Engineer: How does a nanobody grip a mostly helical surface where greasy side chains lie among charged and polar ones? The target is taurine dioxygenase from Balneolaceae, possibly just one domain of it.

The target sequence is: MEPNNPLIERQLIVDLLYGDENYMKEFAEASVDSFTEFQQHFKEALIKNDEIKLRNAGHKIKPVAQMMNLYHIVEMYEKSKDLIGTNNRDEIKQLIREMDTYCGKLLVELKEFI

The starting nanobody is: QVQLQESGGGLVQAGDSLRLSCAASGRGIALYSMGWFRQAPGKEREFVAASSIKTIYADSVKGRFTISRNNAKNTVYLQMNSLKPEDTAVYYCVAKSLFRGGFTPNPDDEYYWGQGTQVTVSS

Folding the sequences together gives this model.
């Protein structure tokens, strides 16, 4: 993660929301909630080998992630489907850490939108 | 809460075209999947078309109907070409927040619904 390259393309979101402060606040609040939930469910699913929980989390987050051009979070989710239920415990732990780092940065950026 | 109002329905002949509009208020539609369901007399509501991350059509309307949207005008459209008597129905505009998951053809999903507009296609 590069500290000088934000994950969120702010102008993309501003353009979609017409620069409207109320829409931008609603977007930021809903996004914080959604990505916080995704981060938790992604981690729990991988720890518990819960494929249904993992797929439900991915299904829920992918529309908003794709709208925001957050391709890396989608890529990490897709990688997790290949790893869940395997004996690759170190790879699963590394993926969880990568996702936590990514979501941590993303949530800071979203909260600064408010 | 997003509120939806359809317009543009009417009585037409088979083979005609008709364009439905759905005006949204209360919220901007940029963060919503938008779509259309229809209900013929005595039948269940059925999926017609959706404008989400990608565009989805029911098989029965594919190639004849086109959904489009103008987020700046907060409006969704359904262009209906080559209309058939079996297209006769009340057409409902629907909205689902992108934060509530993907759009599904299930009418019992978490949709906001318009009041509906009647389309009648005579033979």
């Amino acid at each position: 993660m590069e500290p000088n390259n934000p994950l969120i393309e702010r102008q993309l979101i501003v353009d979609l929301l017409y620069g409207d402060e109320n829409y931008m606040k609603e977007f930021a609040e809903a996004s914080v909630d959604s990505f916080t939930e995704f981060q938790q469910h992604f981690k729990e699913a991988l720890i518990k080998n819960d494929e249904i929980k993992l797929r439900n989390a991915g299904h829920k987050i992918k529309p908003v992630a794709q709208m925001m051009n957050l391709y890396h979070i989608v890529e990490m989710y897709e990688k997790s489907k290949d790893l869940i239920g395997t004996n690759n415990r170190d790879e699963i732990k590394q993926l969880i850490r990568e996702m936590d780092t990514y979501c941590g940065k993303l949530l800071v950026e979203l909260k600064e939108f408010i | 809460q997003v509120q939806l109002q359809e317009s543009g329905g009417g009585l037409v002949q088979a083979g005609d075209s008709l364009r439905l509009s759905c005006a949204a208020s209360g919220r901007g539609i940029a963060l919503y999947s938008m779509g259309w369901f229809r209900q013929a007399p005595g039948k269940e509501r059925e999926f017609v078309a959706a404008s989400s991350i990608k565009t989805i059509y029911a098989d029965s309307v594919k190639g004849r109907f086109t959904i489009s949207r103008n987020n700046a005008k907060n409006t969704v459209y359904l262009q209906m070409n080559s209309l058939k008597p079996e297209d006769t129905a009340v057409y409902y505009c629907v909205a689902k927040s992108l934060f509530r998951g993907g759009f599904t053809p299930n009418p019992d999903d978490e949709y906001y619904w318009g009041q509906g507009t009647q389309v009648t296609v005579s033979s």

Analyst: It has to cover nonpolar surface without stranding polar groups. All structures and outcomes here are model predictions, and experiments might disagree. Numbering runs sequentially along each chain, without an antibody scheme, and the reference is the best design so far.

Engineer: If Leu31→Phe in the binder's CDR1 were the only change, would binding stay the same?

Analyst: Yes, predicted binding is about the same. Leucine rests against target Leu17, Phe27 and Met67, and the ring also reaches Leu16, Val64 and Met68. Losses elsewhere, including binder Gly28's hydrogen bond to target Tyr23, may offset that. The starting design remains the reference.

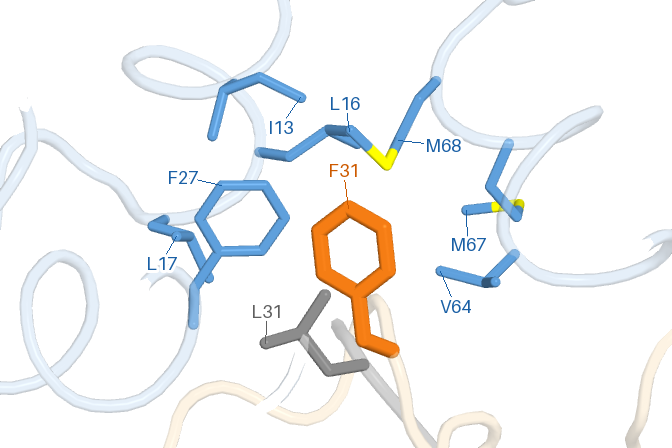
Leu31→Phe near target Leu17, Phe27 and Met67, with the old side chain gray, the new one orange and target residues blue. Each close-up shows one of several predicted models, with close polar atoms joined by dashes; the text goes by what most predictions agree on, which may be fewer bonds.

Engineer: Does Gly101→Leu in CDR3 push affinity up or down?

Analyst: Down, by prediction. Glycine only grazes target Lys60 and Pro63, and the mutant cannot be placed reliably. The loop may need glycine's small size or flexibility.

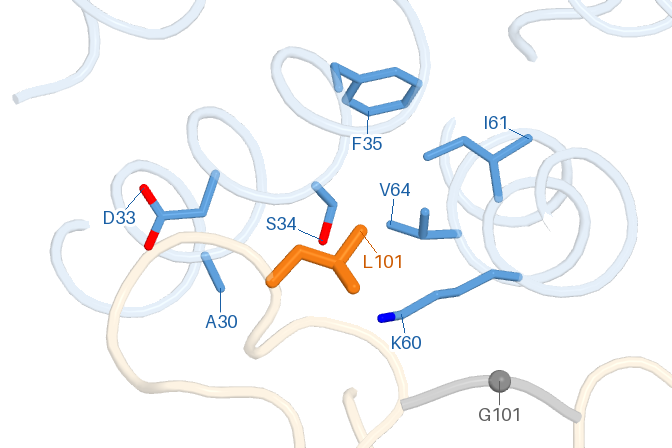
Gly101→Leu laid onto the earlier pose, near target Ser34, Lys60 and Val64.

Engineer: Would you expect Phe99→Gln, also in CDR3, to help engage the target?

Analyst: No, it should hinder engagement. The phenyl ring lies against target Ala30, Ser31 and Val64, while glutamine leaves the binding mode uncertain. A polar amide probably replaces that nonpolar face poorly.

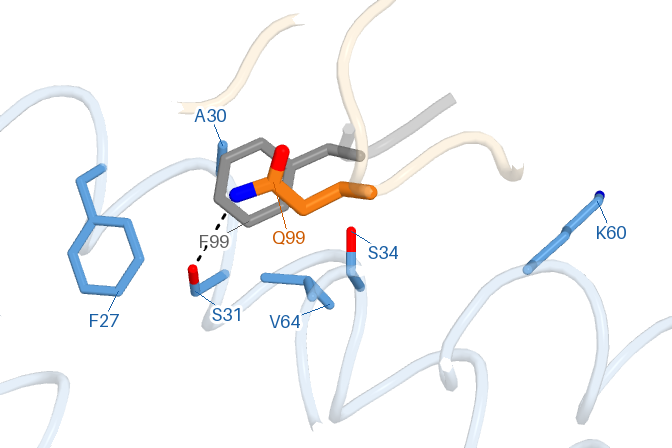
Phe99→Gln beside target Ala30, Ser31 and Val64.

Engineer: Does the CDR1 mutant Gly28→Pro bind less well than the reference?

Analyst: No, it is predicted to bind better, and becomes the reference. Glycine's backbone hydrogen bond to target Tyr23 gives way to proline nestling against Tyr18 and Tyr23. Binder Ala30 gains target Leu16 and binder Phe99 gains target Phe27, though binder Leu31 loses Met67. Proline plausibly stiffens the loop while offering the aromatic rings a nonpolar surface.

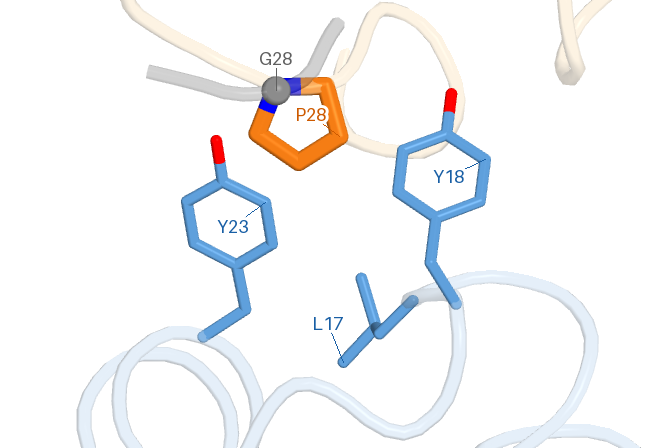
Gly28→Pro beside target Leu17, Tyr18 and Tyr23.

Engineer: With Ile53→Leu in CDR2 as the only difference, would binding hold steady?

Analyst: Yes, the prediction hardly moves. Isoleucine meets target Pro63 and Gln66, leucine only Gln66, so that Pro63 contact seems dispensable. Isoleucine stays.

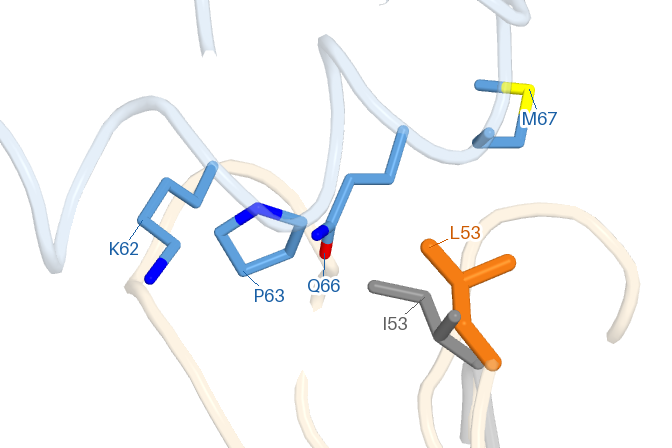
Ile53→Leu near target Pro63 and Gln66.

Engineer: Which way does Arg27→Tyr in CDR1 move affinity?

Analyst: Downward, in the model. Arginine forms a salt bridge with target Glu26. Tyrosine leans against Tyr23 and Glu26, which apparently cannot compensate for the lost charge pairing.

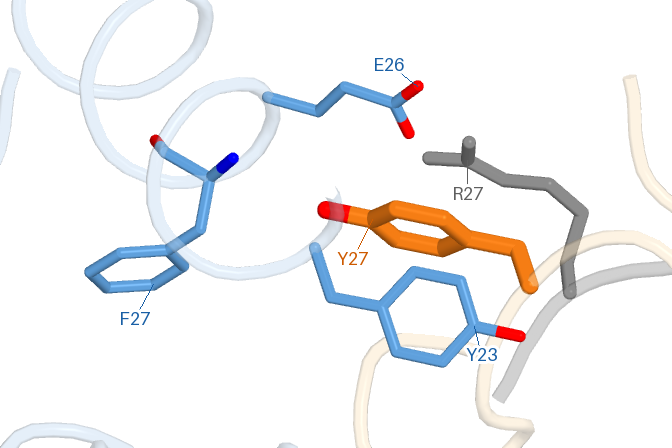
Arg27→Tyr beside target Tyr23 and Glu26.

Engineer: Would Leu31→Phe help now that the binder carries Pro28?

Analyst: Yes, the predicted gain is large, making this the reference. Leucine here contacts just target Leu17, whereas the ring reaches Leu17, Tyr23, Glu26 and Phe27. In CDR3, Leu98 gains target Phe27 and Val64, and Gly102 gains a backbone-to-backbone hydrogen bond with target His59. The same substitution was neutral earlier, so Pro28 probably sets the loop where the ring fits better.

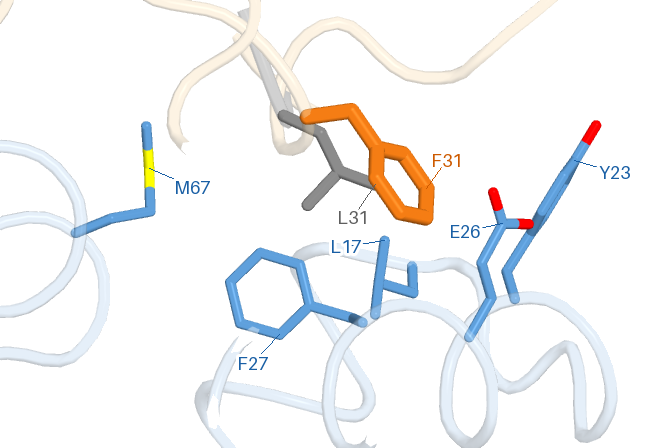
Leu31→Phe among target Leu17, Tyr23, Glu26 and Phe27.

Engineer: Does the Phe99→Tyr mutant bind less well?

Analyst: Yes, it is expected to. Tyrosine keeps the contacts with target Phe27, Ala30, Ser31 and Val64, and hydrogen-bonds to Ser31 and the Phe27 backbone. However, binder Gly102 loses its backbone-to-backbone bond with target His59. Accommodating the hydroxyl may shift the loop and cost more than the new bonds repay.

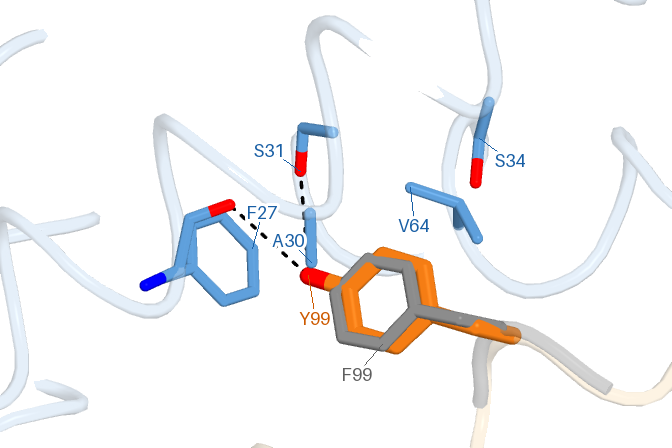
Phe99→Tyr near target Phe27, Ser31 and Val64.

Engineer: Would Phe99→Val alone leave binding unchanged?

Analyst: No, predicted binding falls sharply, and no dependable complex emerges. Valine is nonpolar but probably too short to span target Phe27, Ala30, Ser31 and Val64 as the ring does.

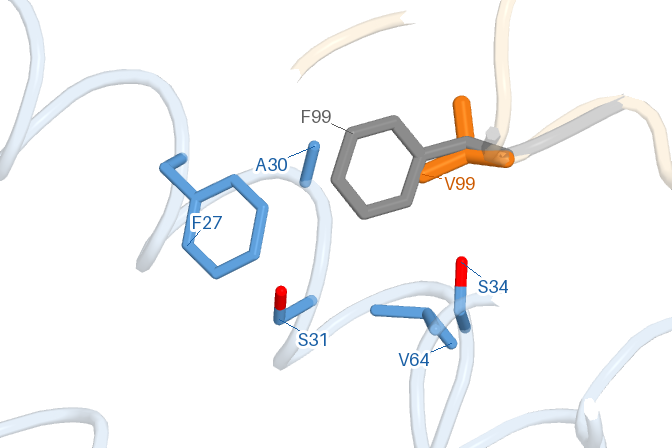
Phe99→Val near target Phe27, Ala30 and Val64.

Engineer: What is your view on Gly102→Phe in CDR3: affinity up or down?

Analyst: Down, as computed. Glycine's backbone hydrogen bonding to target His59 is traded for ring contacts with His59, Lys62 and Pro63. Binder framework Asn74 also loses its hydrogen bond to target Tyr18, and binder Leu98 loses Phe27. Close backbone approach seems more valuable here than bulk.

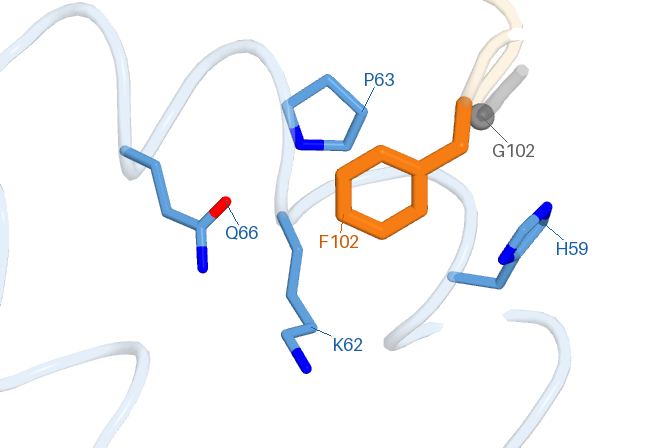
Gly102→Phe beside target His59, Lys62 and Pro63.

Engineer: Should Tyr32→Ser in CDR1 help engagement?

Analyst: No, it should hinder it severely, and the mutant's position on the target is unresolved. Tyrosine merely brushes target Met67, so contacts don't explain this. It may support the binder's own loops.

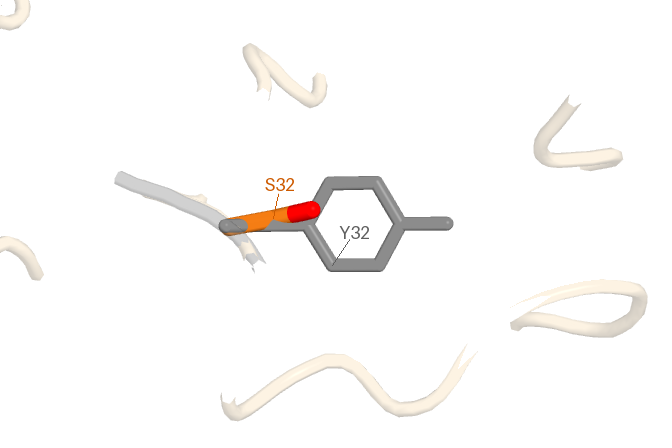
Tyr32→Ser, with no target residue close enough to be drawn.

Engineer: Is the Phe99→Arg mutant a weaker binder than the reference?

Analyst: Yes, far weaker by prediction, with no trustworthy placement. Arginine would bring a charge to the largely nonpolar patch that the ring covers, around target Phe27, Ala30 and Val64, where shedding its water is probably costly.

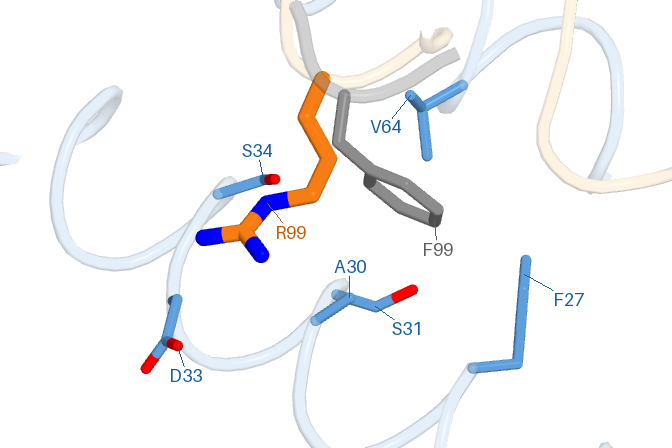
Phe99→Arg near target Phe27, Ala30, Asp33 and Val64.

Engineer: If Phe31→Tyr were the sole difference, would binding stay the same?

Analyst: No, predicted binding drops steeply, and the model cannot settle on an arrangement. Phenylalanine sits among target Leu17, Tyr23, Glu26 and Phe27, where an added hydroxyl may find neither room nor a suitable partner.

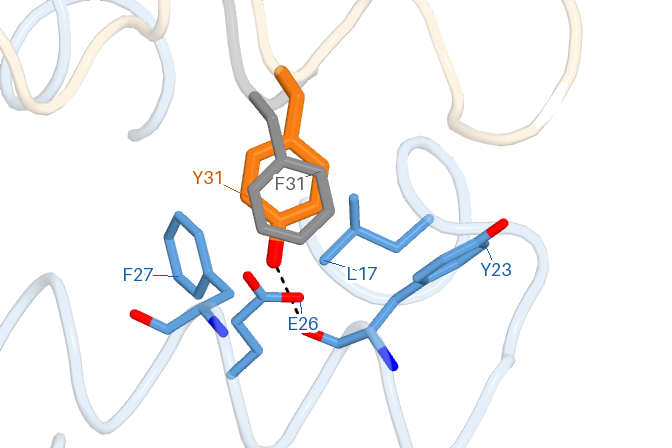
Phe31→Tyr among target Leu17, Tyr23, Glu26 and Phe27.

Engineer: Does Leu98→Ile in CDR3 raise or lower affinity?

Analyst: It raises predicted affinity, giving a new reference. Both isomers contact target Phe27, Pro63, Val64 and Met67. Elsewhere, binder Gly26 gains a backbone hydrogen bond to target Tyr23, while binder Ile53 loses Gln66. The contacts don't fully explain the gain, though branching nearer the backbone might steady the loop.

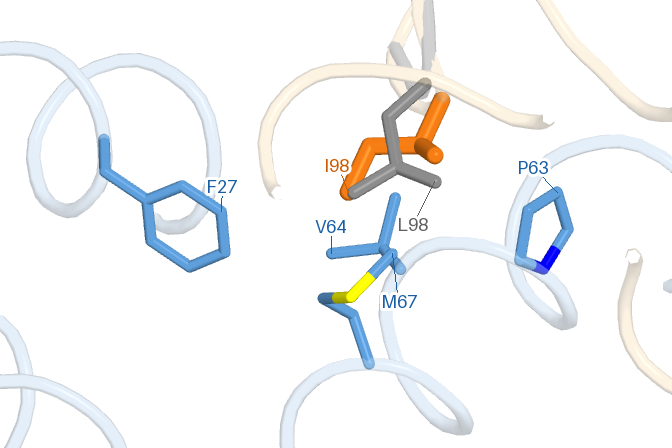
Leu98→Ile against target Phe27, Pro63, Val64 and Met67.

Engineer: Would you expect Phe31→Val to help?

Analyst: No, it should weaken engagement. In place of the ring's contacts with target Leu17, Tyr23, Glu26 and Phe27, valine only skims Leu17, Phe27 and Met67. Binder Ile98 loses target Phe27 too, although Ile53 regains Gln66. Valine seems to underfill the space.

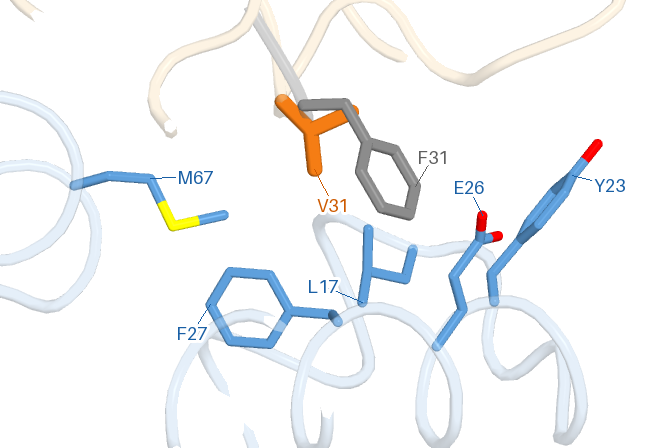
Phe31→Val near target Leu17, Phe27 and Met67.

Engineer: Does the Ile98→Ala mutant bind less well?

Analyst: Yes, according to the model. Isoleucine covers target Phe27, Pro63, Val64 and Met67, but alanine scarcely reaches Lys60, Pro63 and Val64. Binder Ile53 regains target Gln66, which apparently cannot offset the lost hydrophobic packing.

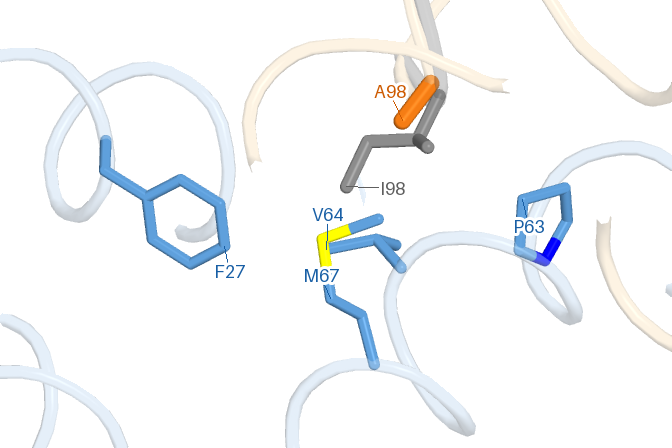
Ile98→Ala near target Phe27, Pro63, Val64 and Met67.

Engineer: With only Arg27→Met changed, would binding remain the same?

Analyst: No, the predicted loss is large. The salt bridge to target Glu26 disappears and the binder adopts a different pose, with methionine against target Pro63. Since neutral tyrosine also fares worse, the charge probably helps anchor CDR1.

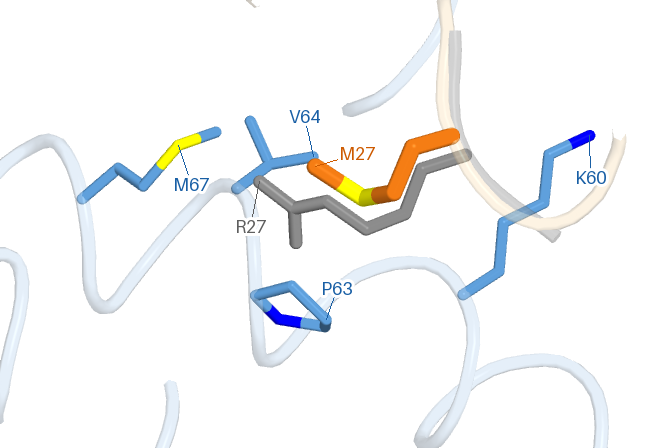
Arg27→Met with the old binder laid onto the new pose, near target Lys60, Pro63, Val64 and Met67.

Engineer: Which design comes out best overall?

Analyst: The one carrying Gly28→Pro, Leu31→Phe and Leu98→Ile. It is predicted to bind far better than the start, with a confidently modelled interface.

Its sequence is: QVQLQESGGGLVQAGDSLRLSCAASGRPIAFYSMGWFRQAPGKEREFVAASSIKTIYADSVKGRFTISRNNAKNTVYLQMNSLKPEDTAVYYCVAKSIFRGGFTPNPDDEYYWGQGTQVTVSS

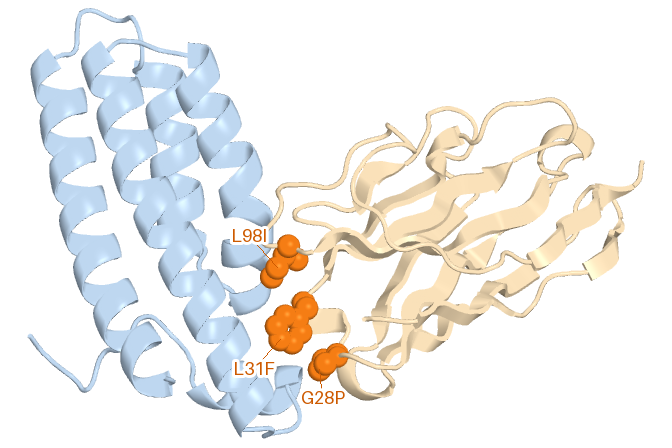
The whole final complex, with the target pale blue, the binder pale orange and side chains that differ from the start as orange spheres.

Engineer: What does this target want from a binder?

Analyst: The predictions favor hydrophobic side chains around target Phe27: phenylalanine at binder positions 31 and 99, and isoleucine at 98. Proline at 28 lies against target Tyr18 and Tyr23 and appears to let Phe31 pay off. Around that core, they favor binder Arg27 pairing with target Glu26, and Gly102 bonding through its backbone to target His59. Binder position 53 accepts isoleucine or leucine.

They disfavor shrinking the core side chains, adding hydroxyls to the rings at 31 or 99, putting an amide or charge at 99, and neutralizing position 27. They also argue against enlarging Gly101 or Gly102, and against trimming Tyr32, however little of the target it touches.